A minibinder against a SnoaL-like protein from Raineyella

The target was a SnoaL-like domain-containing protein from Raineyella, possibly a single domain of it. Its site combined a largely hydrophobic strand surface with a helical flank rich in charged side chains.

Target sequence: MDISGDLSALFETYSTLLAEGDLDHLARLYVYPAMVIAPHARLVVADQDQTRRFFAGSLKGYAEKGIVASQPAVTWSDQPGRGVAAAYVTFTNLDAEGREVNQEHYCYQLVQIDGWWKIATITPLLA

Starting binder, 91 residues: DDDDDDDDDDFTLLRFIAFHLGLAAEEVEKAGDDEREEKKEQLEDVIKREVSYLKSINPDNEKIRKKFFKVLKKDPVADNLEDYVYNAFQD

Co-folded model of the target and the binder:
Amino acid sequence: MDISGDLSALFETYSTLLAEGDLDHLARLYVYPAMVIAPHARLVVADQDQTRRFFAGSLKGYAEKGIVASQPAVTWSDQPGRGVAAAYVTFTNLDAEGREVNQEHYCYQLVQIDGWWKIATITPLLA
Amino acid sequence: DDDDDDDDDDFTLLRFIAFHLGLAAEEVEKAGDDEREEKKEQLEDVIKREVSYLKSINPDNEKIRKKFFKVLKKDPVADNLEDYVYNAFQD
Repeated sequence: MDISGDLSALFETYSTLLAEGDLDHLARLYVYPAMVIAPHARLVVADQDQTRRFFAGSLKGYAEKGIVASQPAVTWSDQPGRGVAAAYVTFTNLDAEGREVNQEHYCYQLVQIDGWWKIATITPLLA
Repeated sequence: DDDDDDDDDDFTLLRFIAFHLGLAAEEVEKAGDDEREEKKEQLEDVIKREVSYLKSINPDNEKIRKKFFKVLKKDPVADNLEDYVYNAFQD
């Protein structure tokens, strides 16, 4: 089975939900607790309410920059074991004319729950 | 056409930092009397560590402080932390 296809579908769904502002369904793409891992912090995200509030802030930041859409690209993926996966994803953020405003880069760890891939760990990749 | 807003490189980082601070502040609000001082110390520690990190990666502390405050004012989780953060930047 092609894990890259499954993960691409997940992140296309992610970007669509974010662009629509459907934060309830976006928060369901995660397992809880989830974890943000960065060199300066390890942050536990306990529930869907916390995730929705994070993305509400994200939408305000996108609006300030004129960003209305995001295009994901899974640039690397691997399935090191049954029901667990890792991926690098680049999101290209676009304005209303379809021009690139900026990019965001993430490393994810994912788990498969009842046949669905969900995000368990997030590392924002800076520079 | 170069972006006039220098926080494009910092955009993602600053959003996650604001989120972290907001979650720590929630722990203080939820704390019972026996735990409140400990949670306040934890919040102060989180703020100091995150601000120290921001200062370490950006030689212009005033510029990064201003970028962060733009994010902090707009982040619904962290909207009551500005005074604490300002004080941490002054250290």

All structures and binding effects here came from prediction, so they are plausible guesses rather than measurements.

The binder's first helix lay across the site, placing F16 and F19 against target F54, while its later helices reached target H40, R53 and E64. Each design carried mutations in the binder and was compared with the reference, the best design up to that point.

The first design combined R15S and K74R. R15 had touched target F54 and S58 and formed a salt bridge with E104, while K74, in the third helix, had paired with target E64. Predicted binding improved, and this became the reference. S15 kept only target F54, but R74 retained its salt bridge, lay along target G57, K60 and G61, and made a backbone hydrogen bond with K60. That broader contact may have outweighed the losses at position 15.

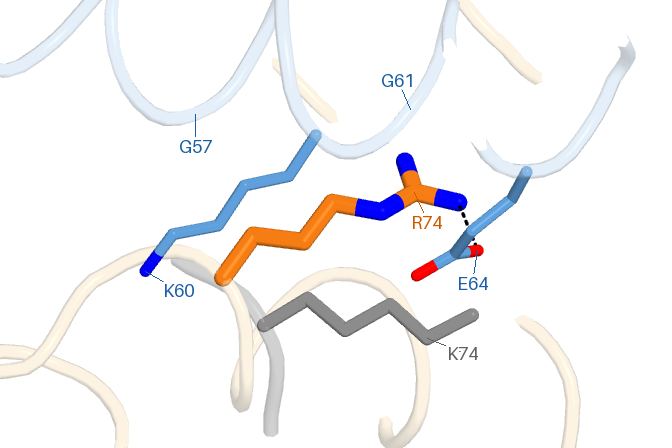
K74R beside target G57, K60, G61 and E64, with the old side chain gray, the new one orange and target residues blue. Dashes in these pictures mark polar contacts in a single prediction; some don't hold up in repeat predictions, and the text doesn't count them.

Next came F11W and D75L. F11, in the first helix, had nestled among target G61, Y62, K65 and E104, and loop residue D75 had paired with target R53. The design underperformed in silico. W11 lost target E104 and leucine could not keep the salt bridge, so either might have been responsible.

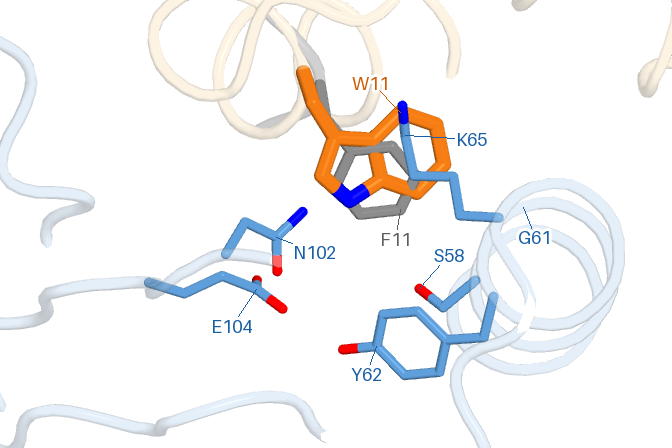
F11W among target G61, Y62, K65 and E104.

F11Y altered the same ring, together with F16E, which replaced a phenylalanine resting on target V36, F54, Y106 and P124. The pair was predicted to be damaging. Y11 only grazed the target, and E16 hydrogen-bonded to target H40 but kept just P124 of its old partners. A carboxylate probably suited this hydrophobic patch poorly.

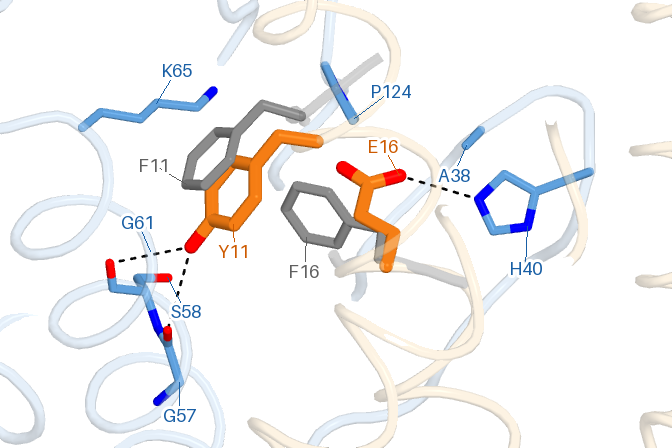
F16E and F11Y with target H40, G61, K65 and P124.

I17K changed a first-helix residue that just brushed target H40. Predicted binding was essentially unchanged, and the reference stayed. Lysine was equally peripheral, which may explain why its charge was tolerated.

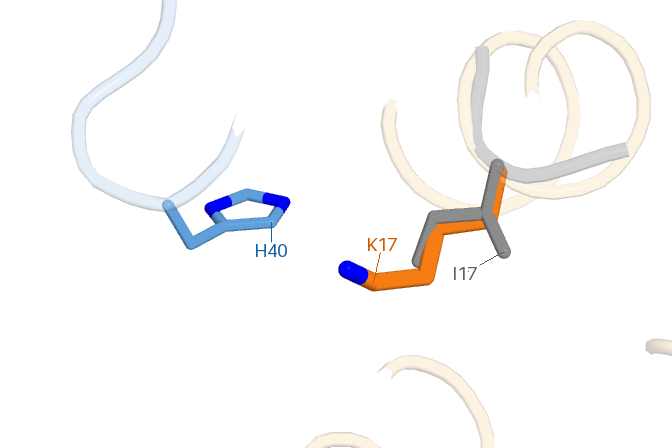
I17K near target H40.

I17K was then combined with S15R, reverting the serine that touched only target F54. This came out ahead in the prediction, and both mutations were carried forward. R15 regained its hydrogen bond to target S58 and salt bridge with E104. Since I17K alone had been neutral, arginine was the likelier cause, which also pointed to K74R as the source of the earlier gain.

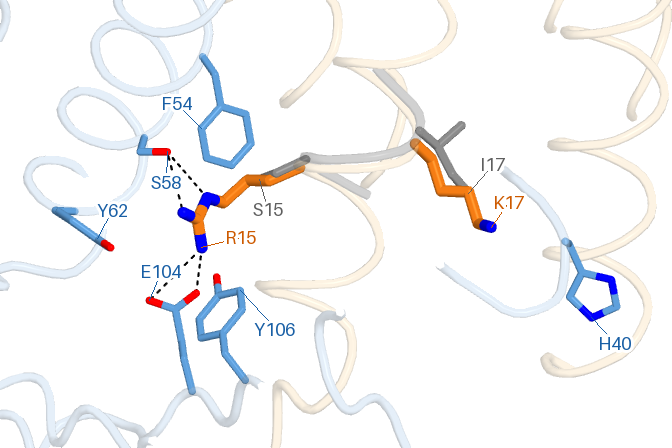
S15R and I17K with target H40, F54, S58 and E104.

F11W, now alone, enlarged the ring lying against target G61, Y62, K65 and E104. Predicted binding was reduced. Tryptophan again lost target E104, and the binder's neighbouring T12 lost its hydrogen bond to that residue, suggesting that the larger ring disturbed the local fit.

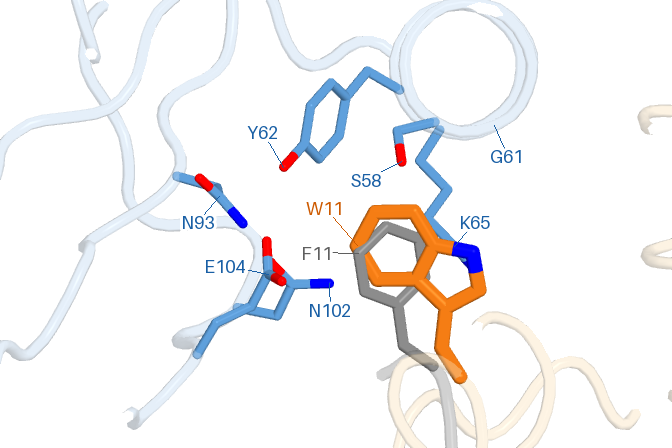
F11W with target G61, Y62, K65, N102 and E104.

Y53I replaced the second-helix tyrosine that leaned on target H40. It was predicted to be severely damaging. Isoleucine made no lasting contact, and the first helix lost contacts at F11, T12 and L23. The tyrosine may have both reached the histidine and helped to seat the binder.

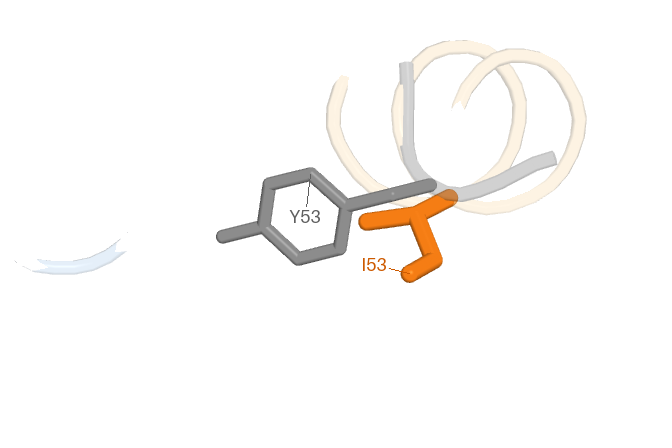
Y53I, with the old binder laid onto the new pose and no target residue near enough to draw.

R15F and F16M changed the arginine bound to target S58 and E104 and the ring on the patch around target V36. The result was expected to be a much weaker binder. F15 touched target F54 and G57 without polar bonds, M16 lost target F54 and Y106, and binder F11 shed most of its contacts. Losing charge pairing and aromatic packing together probably loosened the helix.

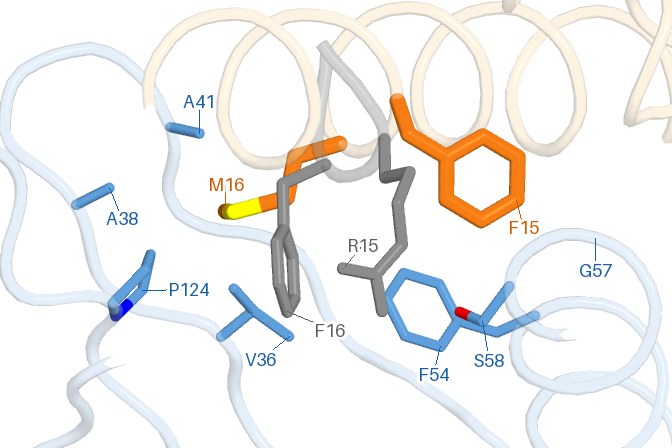
F16M and R15F with target V36, F54, G57 and P124.

G22S added a side chain to a first-helix glycine that scarcely reached target R53. It was predicted to be advantageous and joined the reference. The serine hydrogen-bonded to that arginine, and binder D75 and V77 settled against it too. The hydroxyl may have held the arginine in place, and replacing glycine may also have steadied the helix.

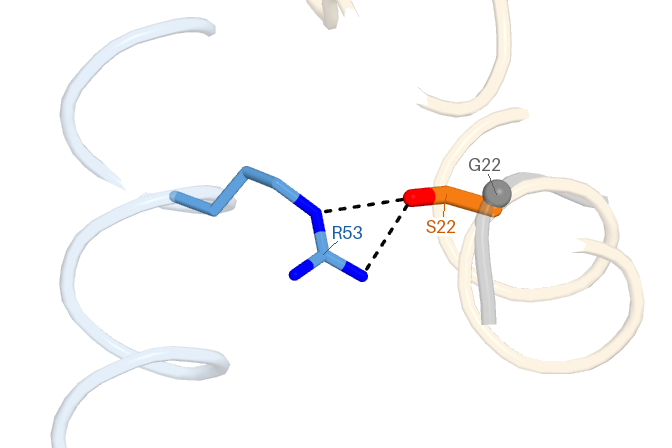
G22S beside target R53.

F16Y and F19A altered both rings on target F54, of which F19 also covered target L43, V45 and Q50. Predicted binding was sharply reduced. The binder could not be placed reliably, so new contacts could not be read. Removing the F19 ring plausibly left a hydrophobic gap, although the added hydroxyl may have contributed.

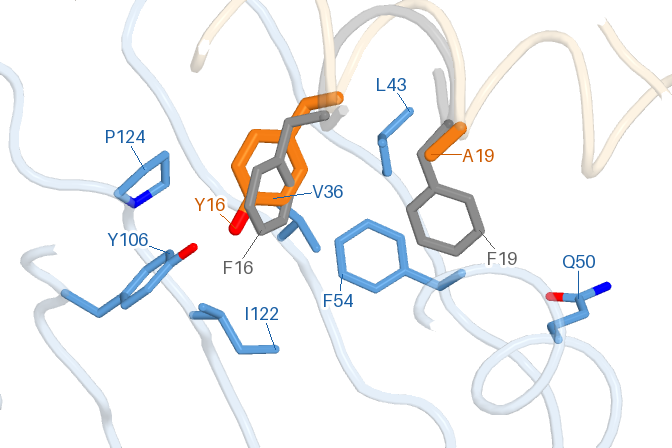
F16Y and F19A with target V36, L43, F54 and Y106.

F19A was also paired with R15N, shortening the side chain that reached target S58 and E104. This came out far behind in the prediction, again without a dependable binding mode. The shared F19A was the obvious suspect, but it was never tested alone.

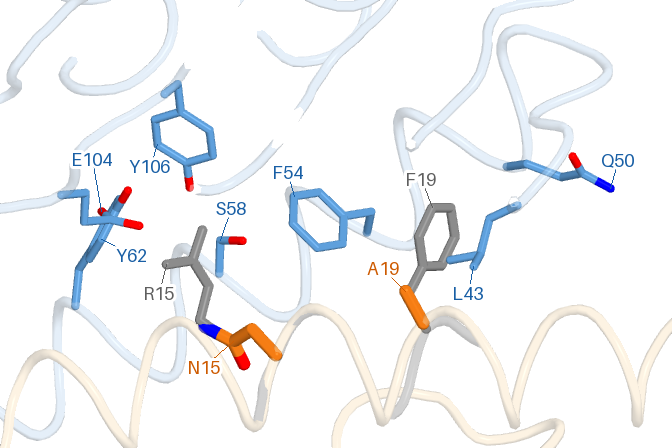
F19A and R15N laid onto the earlier design's pose, with target L43, F54, S58 and E104.

D8H and D75E changed two loop aspartates, which had contacted target N102 and R53 respectively. The design underperformed badly in silico. H8 found no stable partner, and E75 lost the salt bridge despite keeping its charge. Side-chain length may have mattered at position 75, though the two effects could not be separated.

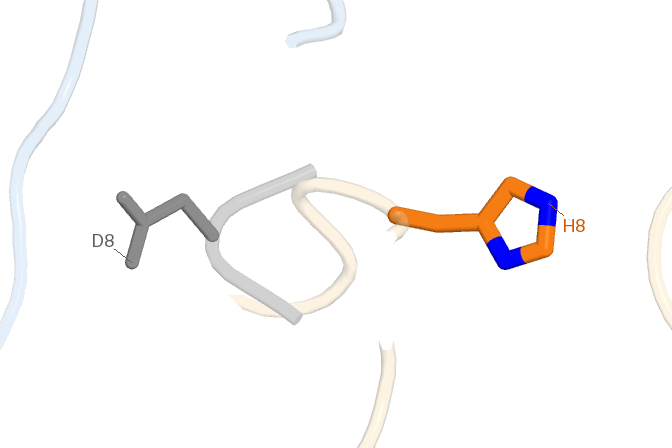
D8H, with the old binder laid onto the new pose and no target residue within drawing range.

R15T alone replaced the arginine engaging target F54, S58 and E104. It was expected to be a weaker binder. Threonine kept only target F54 and other contacts held, good evidence that arginine's polar bonds mattered.

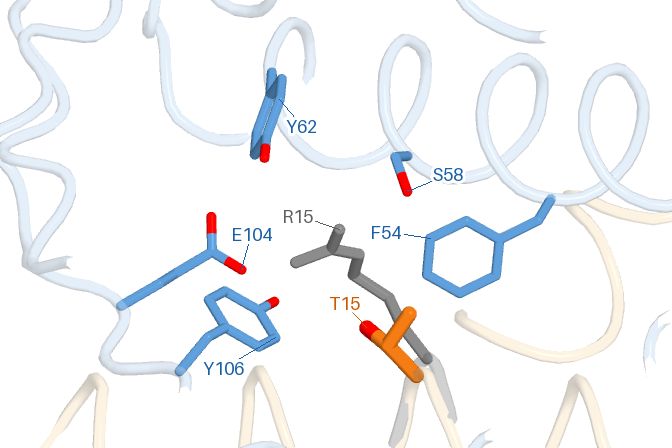
R15T with target F54, S58 and E104.

R15K kept the charge facing target E104, while H20F replaced a first-helix histidine touching target L43. Predicted binding was reduced. K15 preserved the salt bridge but hydrogen-bonded to target Y62 instead of S58, and F20 added target A41. Lysine may have imitated arginine imperfectly, or the new ring may have carried a cost.

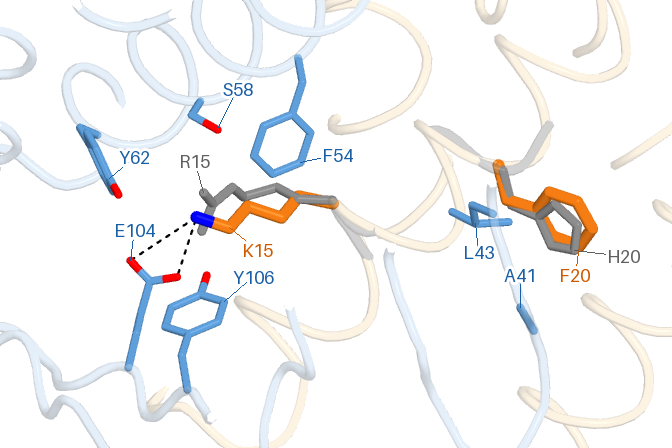
R15K and H20F with target A41, L43, S58, Y62 and E104.

H20L changed that histidine again, alongside E26D, which shortened a first-helix glutamate bonded to target Q50 and R53. The pair came out behind in the prediction. Both new residues kept the old partners, so the contacts did not explain the loss.

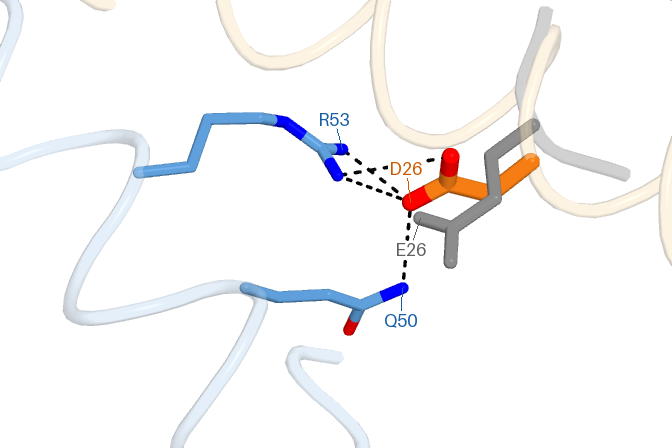
E26D with target Q50 and R53.

L23F enlarged a first-helix leucine lying on target L43 and Q50, and Y53R replaced the binder's tyrosine at target H40. Together they were predicted to be highly damaging. No trustworthy arrangement of the complex emerged. Given Y53I, losing the tyrosine was a plausible cause, though crowding by F23 was also possible.

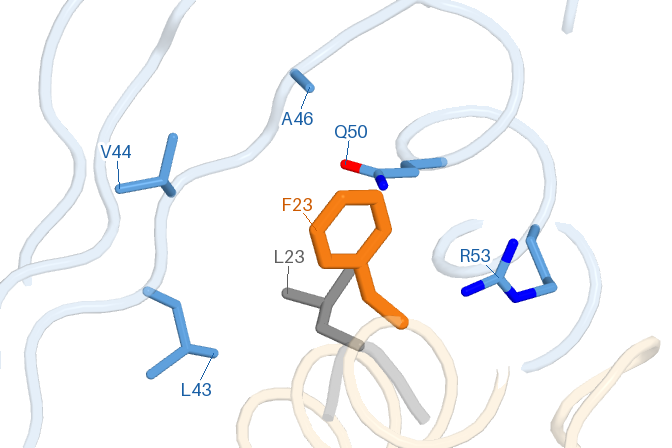
L23F laid onto the earlier design's pose, with target L43, V44 and Q50.

L13Q put a polar group in place of a first-helix leucine touching target L126. It was predicted to be tolerated, but was not retained. Glutamine kept the contact, which apparently did not require a hydrophobic side chain.

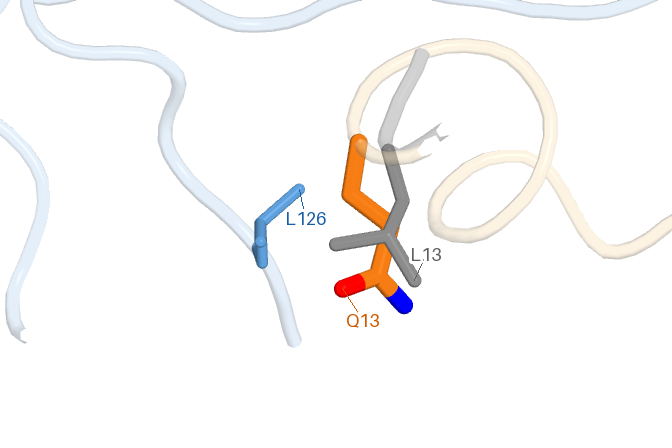
L13Q beside target L126.

R74Y and D75F replaced the binder residues salt-bridged to target E64 and R53. The design underperformed in silico. Both rings lay along the target's helical flank, and Y74 hydrogen-bonded to target E64, but the added packing seemingly did not repay the lost charge pairs.

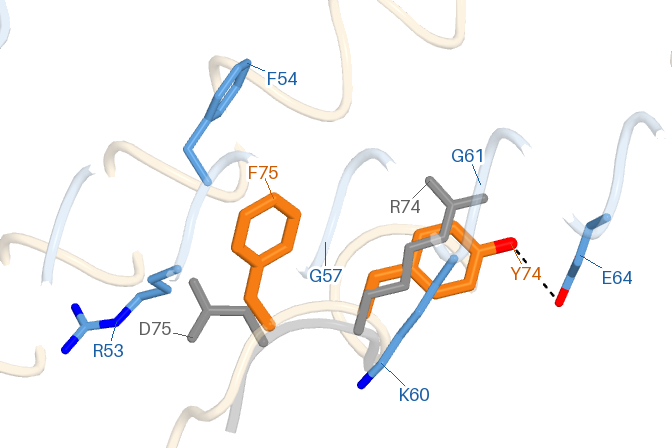
R74Y and D75F with target R53, F54, G57, K60 and E64.

D8Q neutralised the loop aspartate resting against target N102. Predicted binding was about the same, and the reference stayed. Glutamine made the same contact, suggesting that the charge was dispensable.

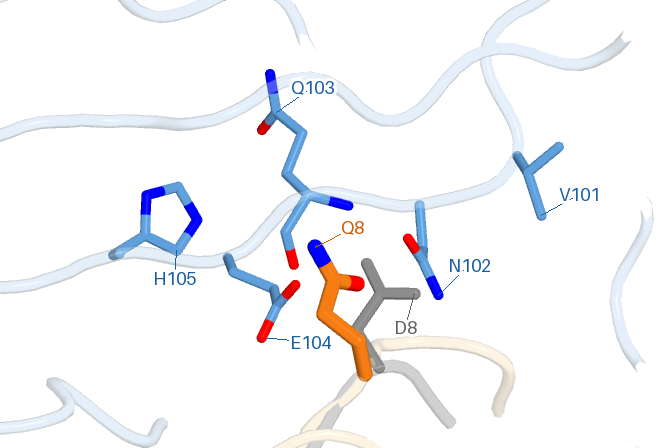
D8Q with target V101, N102 and Q103.

The best design overall was the one produced by G22S, differing from the start by I17K, G22S and K74R. It was expected to be a much stronger binder than the start, and its interface was modelled with confidence.

Final binder: DDDDDDDDDDFTLLRFKAFHLSLAAEEVEKAGDDEREEKKEQLEDVIKREVSYLKSINPDNEKIRKKFFKVLKRDPVADNLEDYVYNAFQD

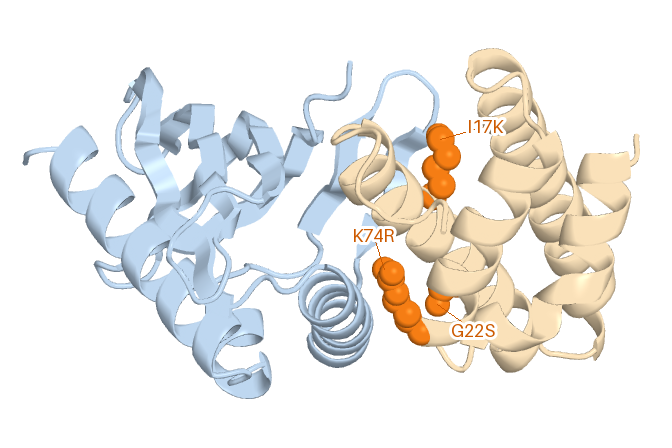
The final complex, with the target pale blue, the binder pale orange and side chains that differ from the start as orange spheres.

For this target, the predictions favored a helix presenting phenylalanines at binder positions 11, 16 and 19, with T12 and R15 bonding to target E104 and binder Y53 resting on target H40. On the helical flank they favored complementary polar groups: arginine at 74 for target E64, and serine at 22, glutamate at 26 and aspartate at 75 around target R53. Single mutations supported the choices at 11, 15, 22 and 53, whereas the others rested on paired mutations or contacts alone. Positions 8, 13 and 17 each accepted a polar substitute. The changes to avoid were a larger ring at 11, a short side chain at 15, loss of the tyrosine at 53 and, less certainly, stripping the central rings or trading salt bridges for hydrophobic bulk.